# Reshaping an antibody interface with dihydroorotate dehydrogenase

The target is dihydroorotate dehydrogenase, possibly just one domain of it: MVEYEYQQLYLPRGMSRNAVRQLLTAHAEYGHWELVRLRLYADGSRRVWLRRKIIRVKRTLQANRV

The starting antibody Fv, with heavy (HC) and light (LC) chains each numbered sequentially: VH: EVQLVESGGGLVQPGGSLRLSCAASGYTFKLYTINWVRQAPGKGLEWVGRIYPFYGFTQYSGKFKGRFTISADTSKNTAYLQMNSLRAEDTAVYYCARASPFDDRRTDVWGQGTLVTVSS VL: DIQMTQSPSSLSASVGDRVTITCRSSQSVTYKDGTNFLEWYQQKPGKAPKLLIYKASTLQSGVPSRFSGSGSGTDFTLTISSLQPEDFATYYCFQNNIYTSTFGQGTKVEIK

This is the structural model for those sequences.
């Protein structure tokens, strides 16, 4: 069973399409976020919906030390 | 751990220039905004401007546009505030603060500030 | 720029009191999707500000539940339900829209 968490970005006007694409690529690379939806408003601002898989890791009963 | 450290403050004469630095660590610098905020002695907080370091986009309070310039060097994880034509009323502690790129846009980490004193 | 006006500028209160601080903006701080980009900060002398509330009403992690925020559009309120000794500080509202941002002038909360 795959679970997702969701997040949104609010991007100001003045970002080029290429800048937005590169930013989304960076969020995928560094945060494992994938694009769900993008909306461009009349004022040039954008709202972006992202999701990523929730990875459940088996825990030992022993506390970890740094 | 996430840290921001301001530097570059000091004493400067009216009309002079000064560049402040905000060194960031412990997170992916280019994906978060950096805000500059100042506080004159005994006064309230004042937003100066912000930068989106990934693509260099800047926004300023109308009060400071033209005299102050914000920039960032993502290879050094550092944001800068260039201040020109300084006046006595620019005397303040200058903070940098990062803000979330996500829908909360919260400003969650602050530096400890650097003092700029403008006097003759 | 959007102007932010806080009321009162200062107040004196006792431990256990309910404290209410208001913040009014010259223009709506509500984004097109209904989100209120309004934050509240606490600041003690010699320290950087500490975030209490974001998106008008969401409590920052680690902030005691006696702090709450409400409001929309142009009128916002920070409430401390039962004032504690560590709450004596100056409080700021902050509009943080995607264009520019503005602090209120601050409200100093003092021990009576």
């Amino acid at each position: 069973m795959v679970e997702y968490e969701y997040q949104q970005l609010y991007l100001p006007r003045g970002m080029s399409r290429n800048a937005v694409r590169q930013l989304l690529t960076a969020h995928a690379e560094y945060g494992h976020w994938e694009l769900v939806r993008l909306r461009l408003y009349a004022d040039g601002s954008r709202r972006v919906w992202l999701r990523r898989k929730i990875i459940r890791v088996k825990r030992t009963l022993q506390a970890n030390r740094v | 751990e996430v840290q921001l450290v301001e530097s570059g403050g000091g004493l400067v004469q009216p009309g002079g220039s000064l560049r402040l630095s905000c060194a960031a660590s412990g997170y992916t610098f280019k994906l978060y905004t950096i805000n500059w905020v100042r506080q004159a002695p005994g006064k309230g907080l004042e937003w100066v401007g912000r930068i989106y370091p990934f693509y260099g986009f800047t926004q300023y309070s109308g009060k400071f546009k033209g005299r102050f310039t914000i920039s960032a060097d993502t290879s050094k994880n550092t944001a800068y505030l260039q201040m020109n034509s300084l006046r006595a009323e620019d005397t303040a502690v200058y903070y940098c603060a990062r803000a979330s790129p996500f829908d909360d846009r919260r400003t969650d980490v602050w530096g400890q500030g650097t003092l700029v004193t403008v006097s003759s | 720029d959007i102007q932010m006006t806080q009321s009162p500028s200062s107040l004196s209160a006792s431990v256990g009191d309910r404290v209410t601080i208001t913040c009014r903006s010259s223009q709506s701080v509500t984004y097109k999707d209904g989100t209120n980009f309004l934050e509240w900060y606490q600041q003690k002398p010699g320290k950087a500000p500490k975030l209490l509330i974001y998106k008008a009403s969401t409590l920052q992690s680690g902030v005691p539940s006696r702090f709450s925020g409400s409001g929309s559009g142009t009128d916002f309120t920070l409430t401390i339900s039962s004032l504690q000794p560590e709450d004596f500080a100056t409080y700021y509202c902050f509009q943080n829209n995607i264009y520019t941002s503005t602090f209120g002038q601050g409200t100093k909360v003092e021990i009576k």

However plausible they look, all structures and binding effects here are computed, not measured.

## 1. What does HC F102W + HC D103Q + LC D33L do to the starting design?

Predicted affinity is far lower, so the starting design remains the template. In it, HC Phe102 rests against target Gln7, Leu9, His27 and Trp33, while HC Asp103 forms a backbone hydrogen bond with target Gln8. LC Asp33 hydrogen-bonds to target Tyr10 and forms a salt bridge with target Arg47, neither of which a leucine side chain can do. The variant cannot be placed reliably, and no single change can be blamed.

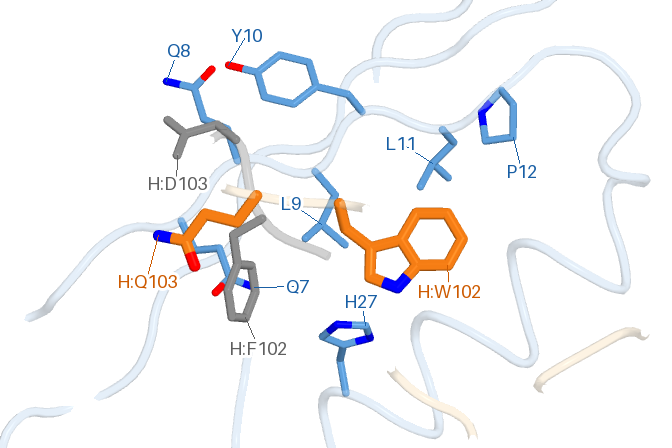
HC F102W and HC D103Q near target Gln7, Gln8, Leu9 and His27, with old side chains gray, new ones orange and target residues blue. These views use one predicted model apiece and draw its polar contacts as dashes; the text goes by what most predictions agree on, which may be fewer bonds.

## 2. How does HC L31F + HC F54Y + HC Y55F fare?

The calculation strongly disfavors it. In the template, HC Leu31 touches target His27 and Tyr30, HC Phe54 lies along the helix at target Gln22, Leu23 and Ala26, and HC Tyr55 meets target Met15. Added bulk against the helix may be a problem, but the variant has no dependable binding pose to confirm this.

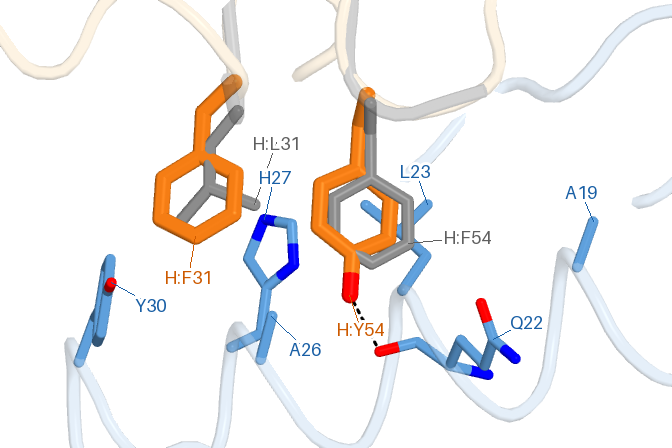
HC F54Y and HC L31F beside target Gln22, Leu23, Ala26, His27 and Tyr30.

## 3. What comes of LC Y31Q + LC I98N?

The pair is predicted to be deleterious. LC Tyr31 packs against target Tyr10 and Tyr41 and hydrogen-bonds to target Ser45, whereas glutamine holds no consistent contact. Neighboring LC Lys32 also loses target Tyr41. LC position 98 only grazes the target either way, so the missing ring is the likelier cause.

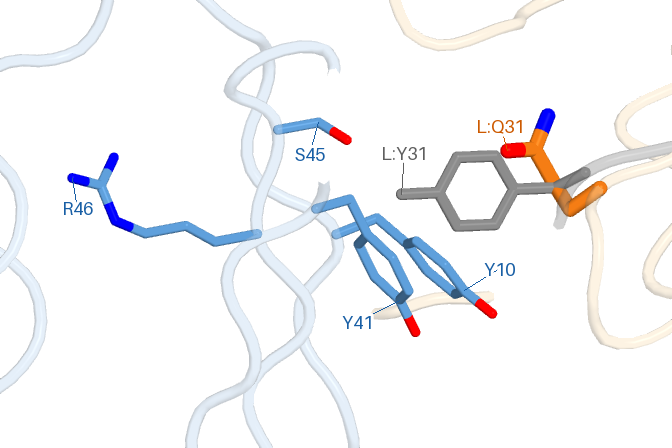
LC Y31Q among target Tyr10, Tyr41 and Ser45.

## 4. What is the effect of HC Y52V + HC F102S + LC K32Y?

This variant ranks far lower. The changes replace HC Tyr52 on target Pro12, HC Phe102 near target Leu9 and His27, and LC Lys32, which touches target Tyr41 and pairs with target Asp43. Two rings and a salt bridge go at once, and with no trustworthy pose their effects cannot be separated.

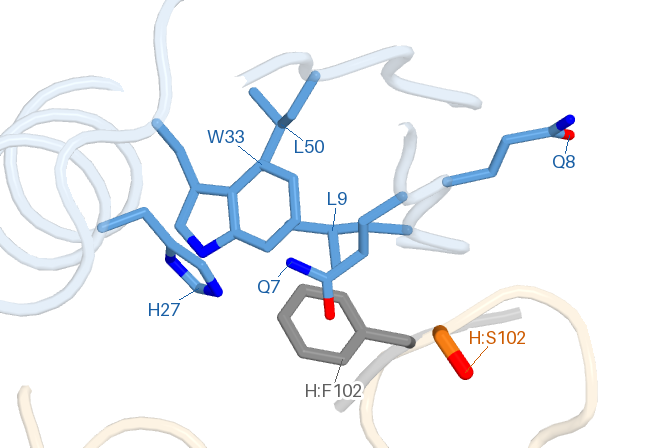
HC F102S near target Gln7, Leu9, His27 and Trp33.

## 5. Does HC Y52V + LC F37W + LC I98M make a difference?

The set is predicted to be neutral, and the template stays. HC Val52 loses the hold that tyrosine has on target Pro12. LC Trp37 covers target Tyr10 as phenylalanine does, and LC Met98 settles against target Tyr10, Leu11 and Pro12, where isoleucine is only marginal. The gain and loss may cancel.

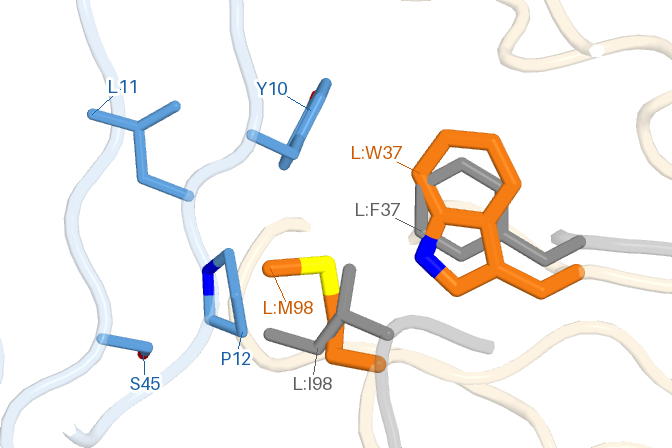
LC I98M and LC F37W beside target Tyr10, Leu11 and Pro12.

## 6. Where does HC F102N + LC I98P + LC Y99H rank?

It ranks higher and becomes the template. LC Tyr99 already touches target Arg13 and hydrogen-bonds to target Asp43. Histidine keeps both, adds hydrogen bonds to the side chain and backbone of Arg13, and reaches target Pro12 and Ser45. Its compact ring, able to donate and accept hydrogen bonds, seems suited to this polar loop region.

LC Pro98 packs against target Tyr10 and Pro12, while HC Asn102 gives up the phenylalanine's packing and merely skims the target strand. Elsewhere, HC Tyr55 shifts from target Met15 to Gln22, and HC Tyr52 picks up Met15. The credit belongs to the changes together.

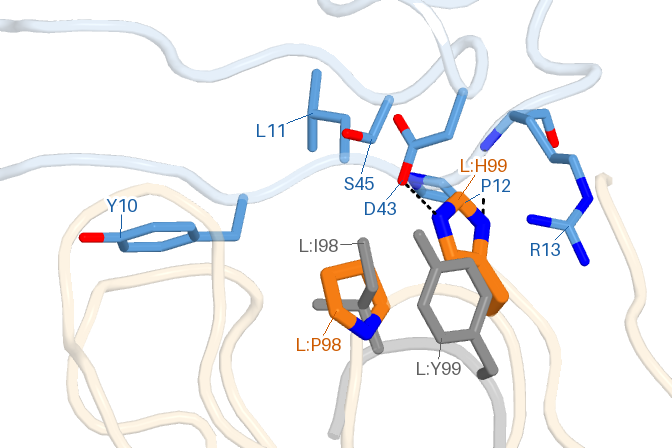
LC Y99H and LC I98P with target Tyr10, Pro12, Arg13, Asp43 and Ser45.

## 7. How does the template respond to HC T28I + HC R105M?

Predicted affinity is lower. HC Ile28 touches target Tyr30 just as threonine does. HC Arg105, however, hydrogen-bonds to the backbone of target Tyr10, and methionine, with no side-chain donor, only brushes that residue. Losing this bond probably explains the drop.

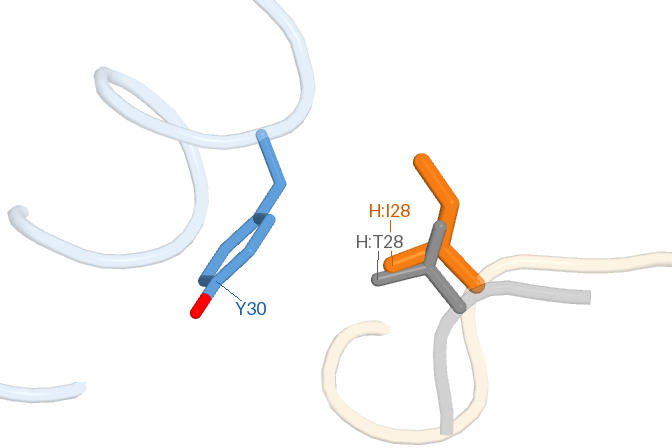
HC T28I next to target Tyr30.

## 8. What happens with HC Y55L + LC Y31T + LC D33E?

The combination is predicted to be highly damaging. HC Leu55 keeps target Ala19 but trades Gln22 for Met15. LC Thr31 loses the tyrosine's contacts with target Tyr41 and Ser45 and hardly reaches target Tyr10. The longer LC Glu33 retains the salt bridge to target Arg47, but its hydrogen bond moves from target Tyr10 to Tyr41. A weakened grip around Tyr10 is a plausible cause.

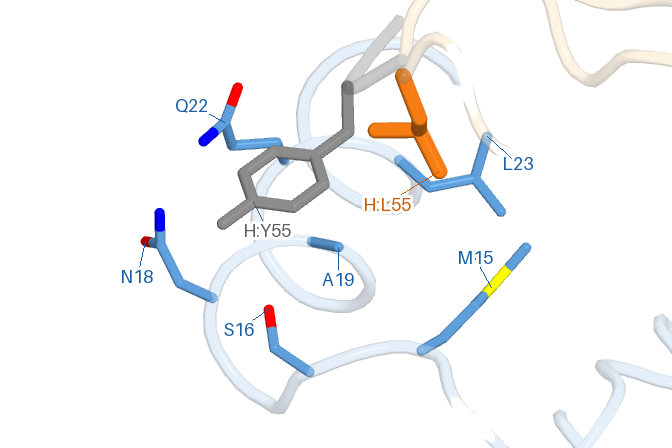
HC Y55L near target Met15, Ala19 and Gln22.

## 9. What does the calculation make of HC F57Y + LC D33Y?

The pair is heavily disfavored, with no clear docking position. HC Phe57 lies on target Pro12, Gly14 and Met15, and tyrosine adds only a hydroxyl. At LC position 33 the change is more drastic, putting a large neutral ring in place of the acid facing target Arg47.

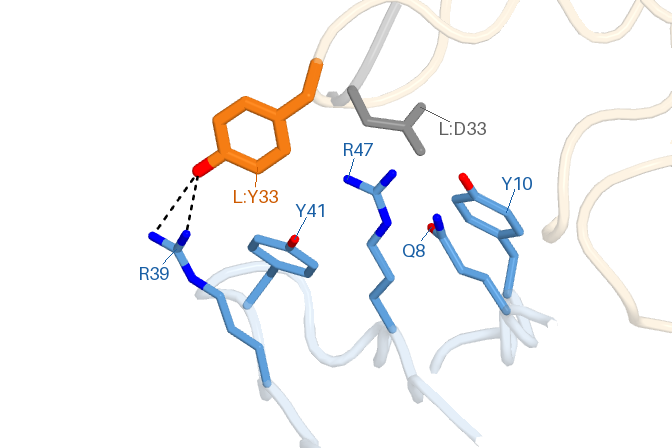
LC D33Y near target Tyr10, Tyr41 and Arg47.

## 10. And LC D33Y by itself?

Predicted affinity is again far lower, and the pose again uncertain. This change alone is therefore enough to account for the previous round. The short carboxylate of LC Asp33 appears well matched to target Tyr10 and Arg47, whereas tyrosine removes the charge and may crowd the site.

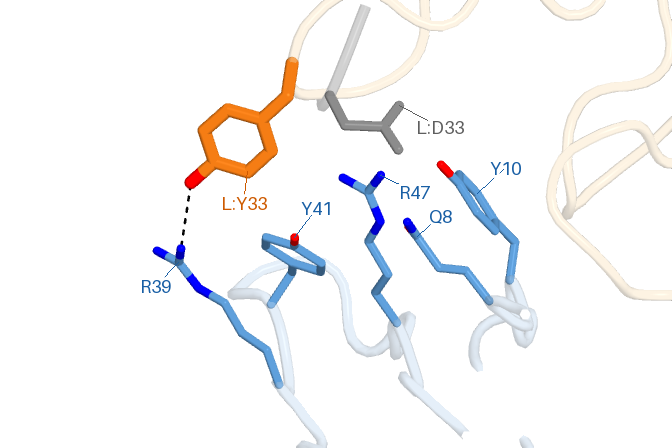
LC D33Y alone, with target Tyr10, Tyr41 and Arg47.

## 11. What follows from HC Y55S + LC K32Y?

The pair is predicted to be beneficial and is carried forward. HC Ser55 keeps target Ala19 but lets go of Gln22. In the template, LC Lys32 only packs against target Tyr41, its original salt bridge gone. Tyrosine keeps that contact, leans on target Asp43 and hydrogen-bonds to its backbone. LC His99 also closes in on Asp43. Better engagement of this loop may drive the gain, though neither change is tested alone.

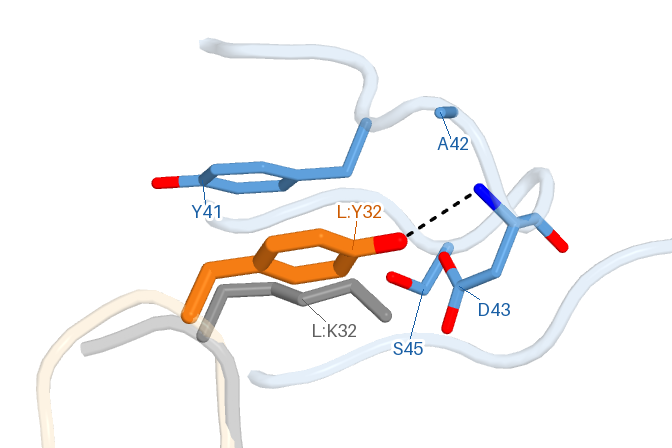
LC K32Y beside target Tyr41 and Asp43.

## 12. Does HC K30R matter?

It is predicted to be tolerated without benefit, so lysine stays. HC Lys30 scarcely reaches target Tyr30, while arginine lies against both Ala26 and Tyr30. Extra contact on this helix evidently need not improve the ranking.

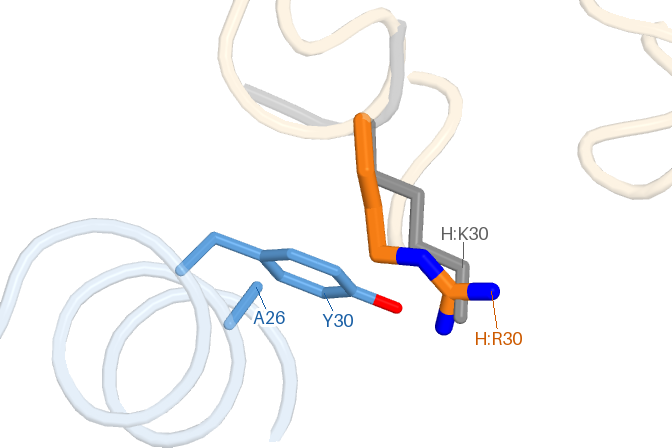
HC K30R near target Ala26 and Tyr30.

## 13. How does HC F54N + HC D103L + LC P98M compare?

It ranks far lower and yields no convincing complex. In the template, HC Phe54 covers target Met15, Gln22 and Leu23, HC Asp103 pairs with the backbone of target Gln8, and LC Pro98 touches target Tyr10. Leucine could in principle keep a backbone bond, and LC Met98 is part of the neutral set in round 5, so the contacts leave the cause open.

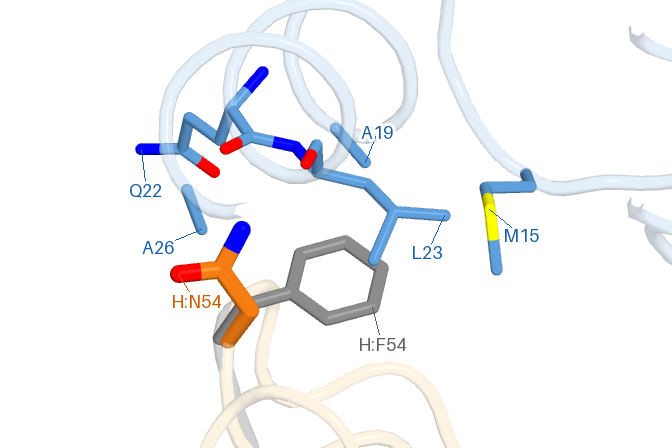
HC F54N, with the variant laid onto the template's pose, near target Met15, Gln22 and Leu23.

## 14. What results from HC T28N + LC Y31P + LC P98F?

The calculation disfavors the set. HC Asn28 still touches target Tyr30, and LC Phe98 spreads from target Tyr10 to Leu11, Pro12 and Ser45. But LC Pro31 keeps none of the tyrosine's contacts. LC Tyr32 and LC His99 also lose hydrogen bonds to target Asp43, and His99 loses its bond to the backbone of target Arg13. These losses seem to outweigh the added packing.

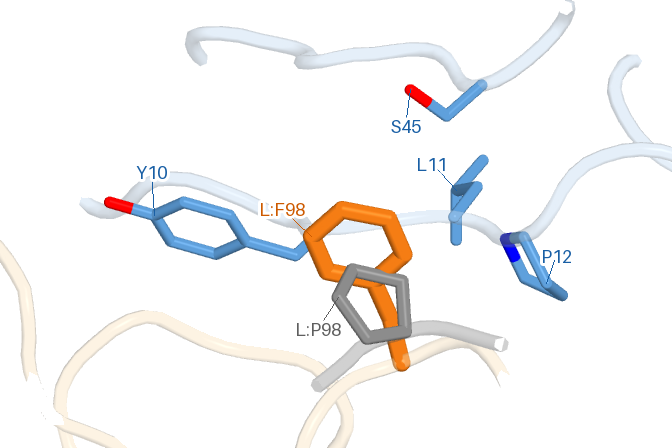
LC P98F against target Tyr10, Leu11, Pro12 and Ser45.

## 15. What does HC F54S do on its own?

It is predicted to be advantageous and joins the template. Serine keeps target Leu23 while giving up the phenylalanine's contacts with Met15 and Gln22. Meanwhile HC Tyr52 gains target Leu23, HC Ser55 gains target Gln22, and HC Asn102 hydrogen-bonds to target Gln7. A very small side chain may let its neighbors sit better against the helix.

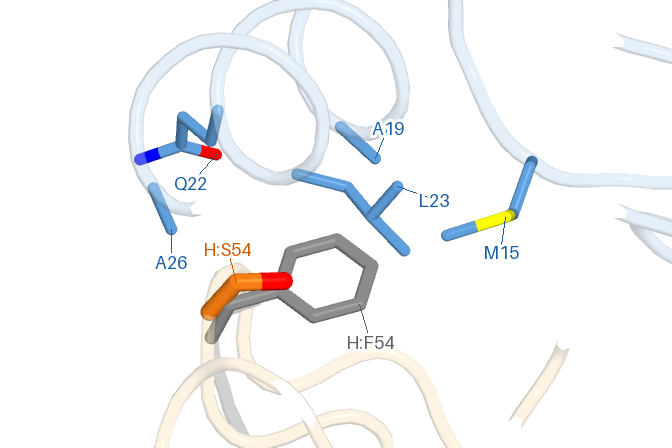
HC F54S beside target Met15, Gln22 and Leu23.

## 16. Does LC F37Y shift the ranking?

Predicted affinity is about the same, and phenylalanine stays. Either ring packs against target Tyr10. Nearby, LC Tyr32 moves its hydrogen bond from the backbone of target Asp43 to the side chain, and LC Tyr31 loses target Tyr41. The added hydroxyl brings no evident benefit.

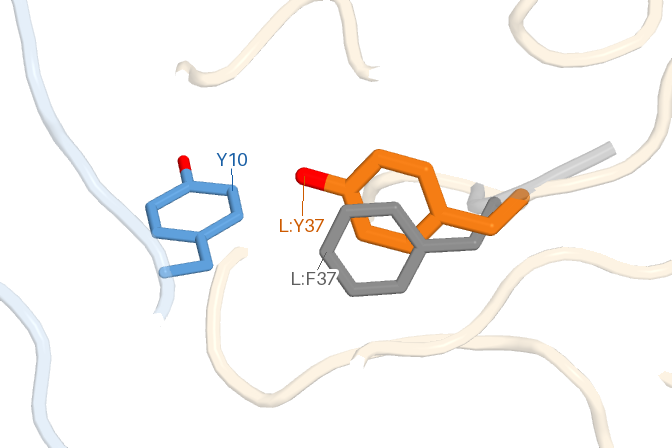
LC F37Y against target Tyr10.

## 17. What about HC T28L + HC F57Y + LC F37W?

The set is predicted to be neutral and is not kept. HC Leu28 and LC Trp37 preserve the contacts with target Tyr30 and Tyr10, respectively. HC Tyr57 still covers target Pro12, Gly14 and Met15 and adds a hydrogen bond to the backbone of Arg13, while HC Tyr52 loses target Leu23.

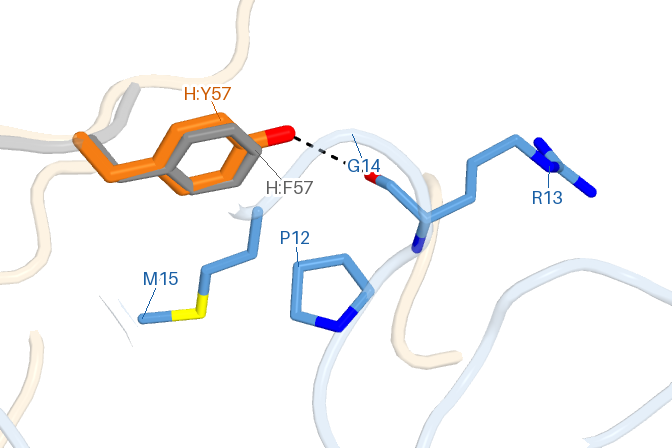
HC F57Y with target Pro12, Arg13, Gly14 and Met15.

## What this target wants from a binder

The best design is the template from round 15, which carries HC F54S + HC Y55S + HC F102N + LC K32Y + LC I98P + LC Y99H. It ranks far higher than the start, and its interface is predicted with confidence.

Its sequence is: VH: EVQLVESGGGLVQPGGSLRLSCAASGYTFKLYTINWVRQAPGKGLEWVGRIYPSSGFTQYSGKFKGRFTISADTSKNTAYLQMNSLRAEDTAVYYCARASPNDDRRTDVWGQGTLVTVSS VL: DIQMTQSPSSLSASVGDRVTITCRSSQSVTYYDGTNFLEWYQQKPGKAPKLLIYKASTLQSGVPSRFSGSGSGTDFTLTISSLQPEDFATYYCFQNNPHTSTFGQGTKVEIK

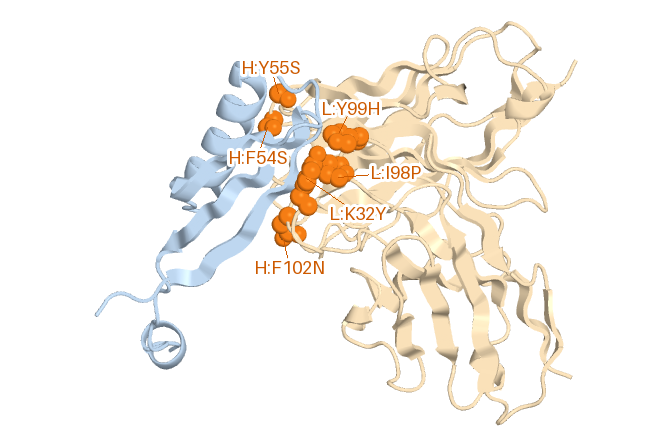
The whole final complex, with the target pale blue, the binder pale orange and side chains that differ from the start as orange spheres.

The predictions favor an interface centered on target Tyr10. LC Tyr31, LC Pro98 and an aromatic ring at LC position 37 surround it, and LC Asp33 links it to target Arg47. Along the same target strand, HC Pro101, HC Asn102, HC Asp103 and HC Arg105 supply hydrogen bonds, mostly to backbone.

At the target's Arg13 and Asp43 loops, the calculation favors designs with polar rings, LC His99 and LC Tyr32, that both pack and hydrogen-bond. It retains aromatics at HC positions 52 and 57 over target Pro12 and Met15, and prefers serine at HC position 54 against the helix. HC Ser55 and HC Asn102 are supported only in combination.

Avoid replacing LC Asp33 or LC Tyr31, since every variant that does so ranks lower, although only LC D33Y is tested alone. Removing HC Arg105 or HC Asp103 also looks risky, while extra bulk near target Tyr30 or at LC position 37 brings no predicted gain.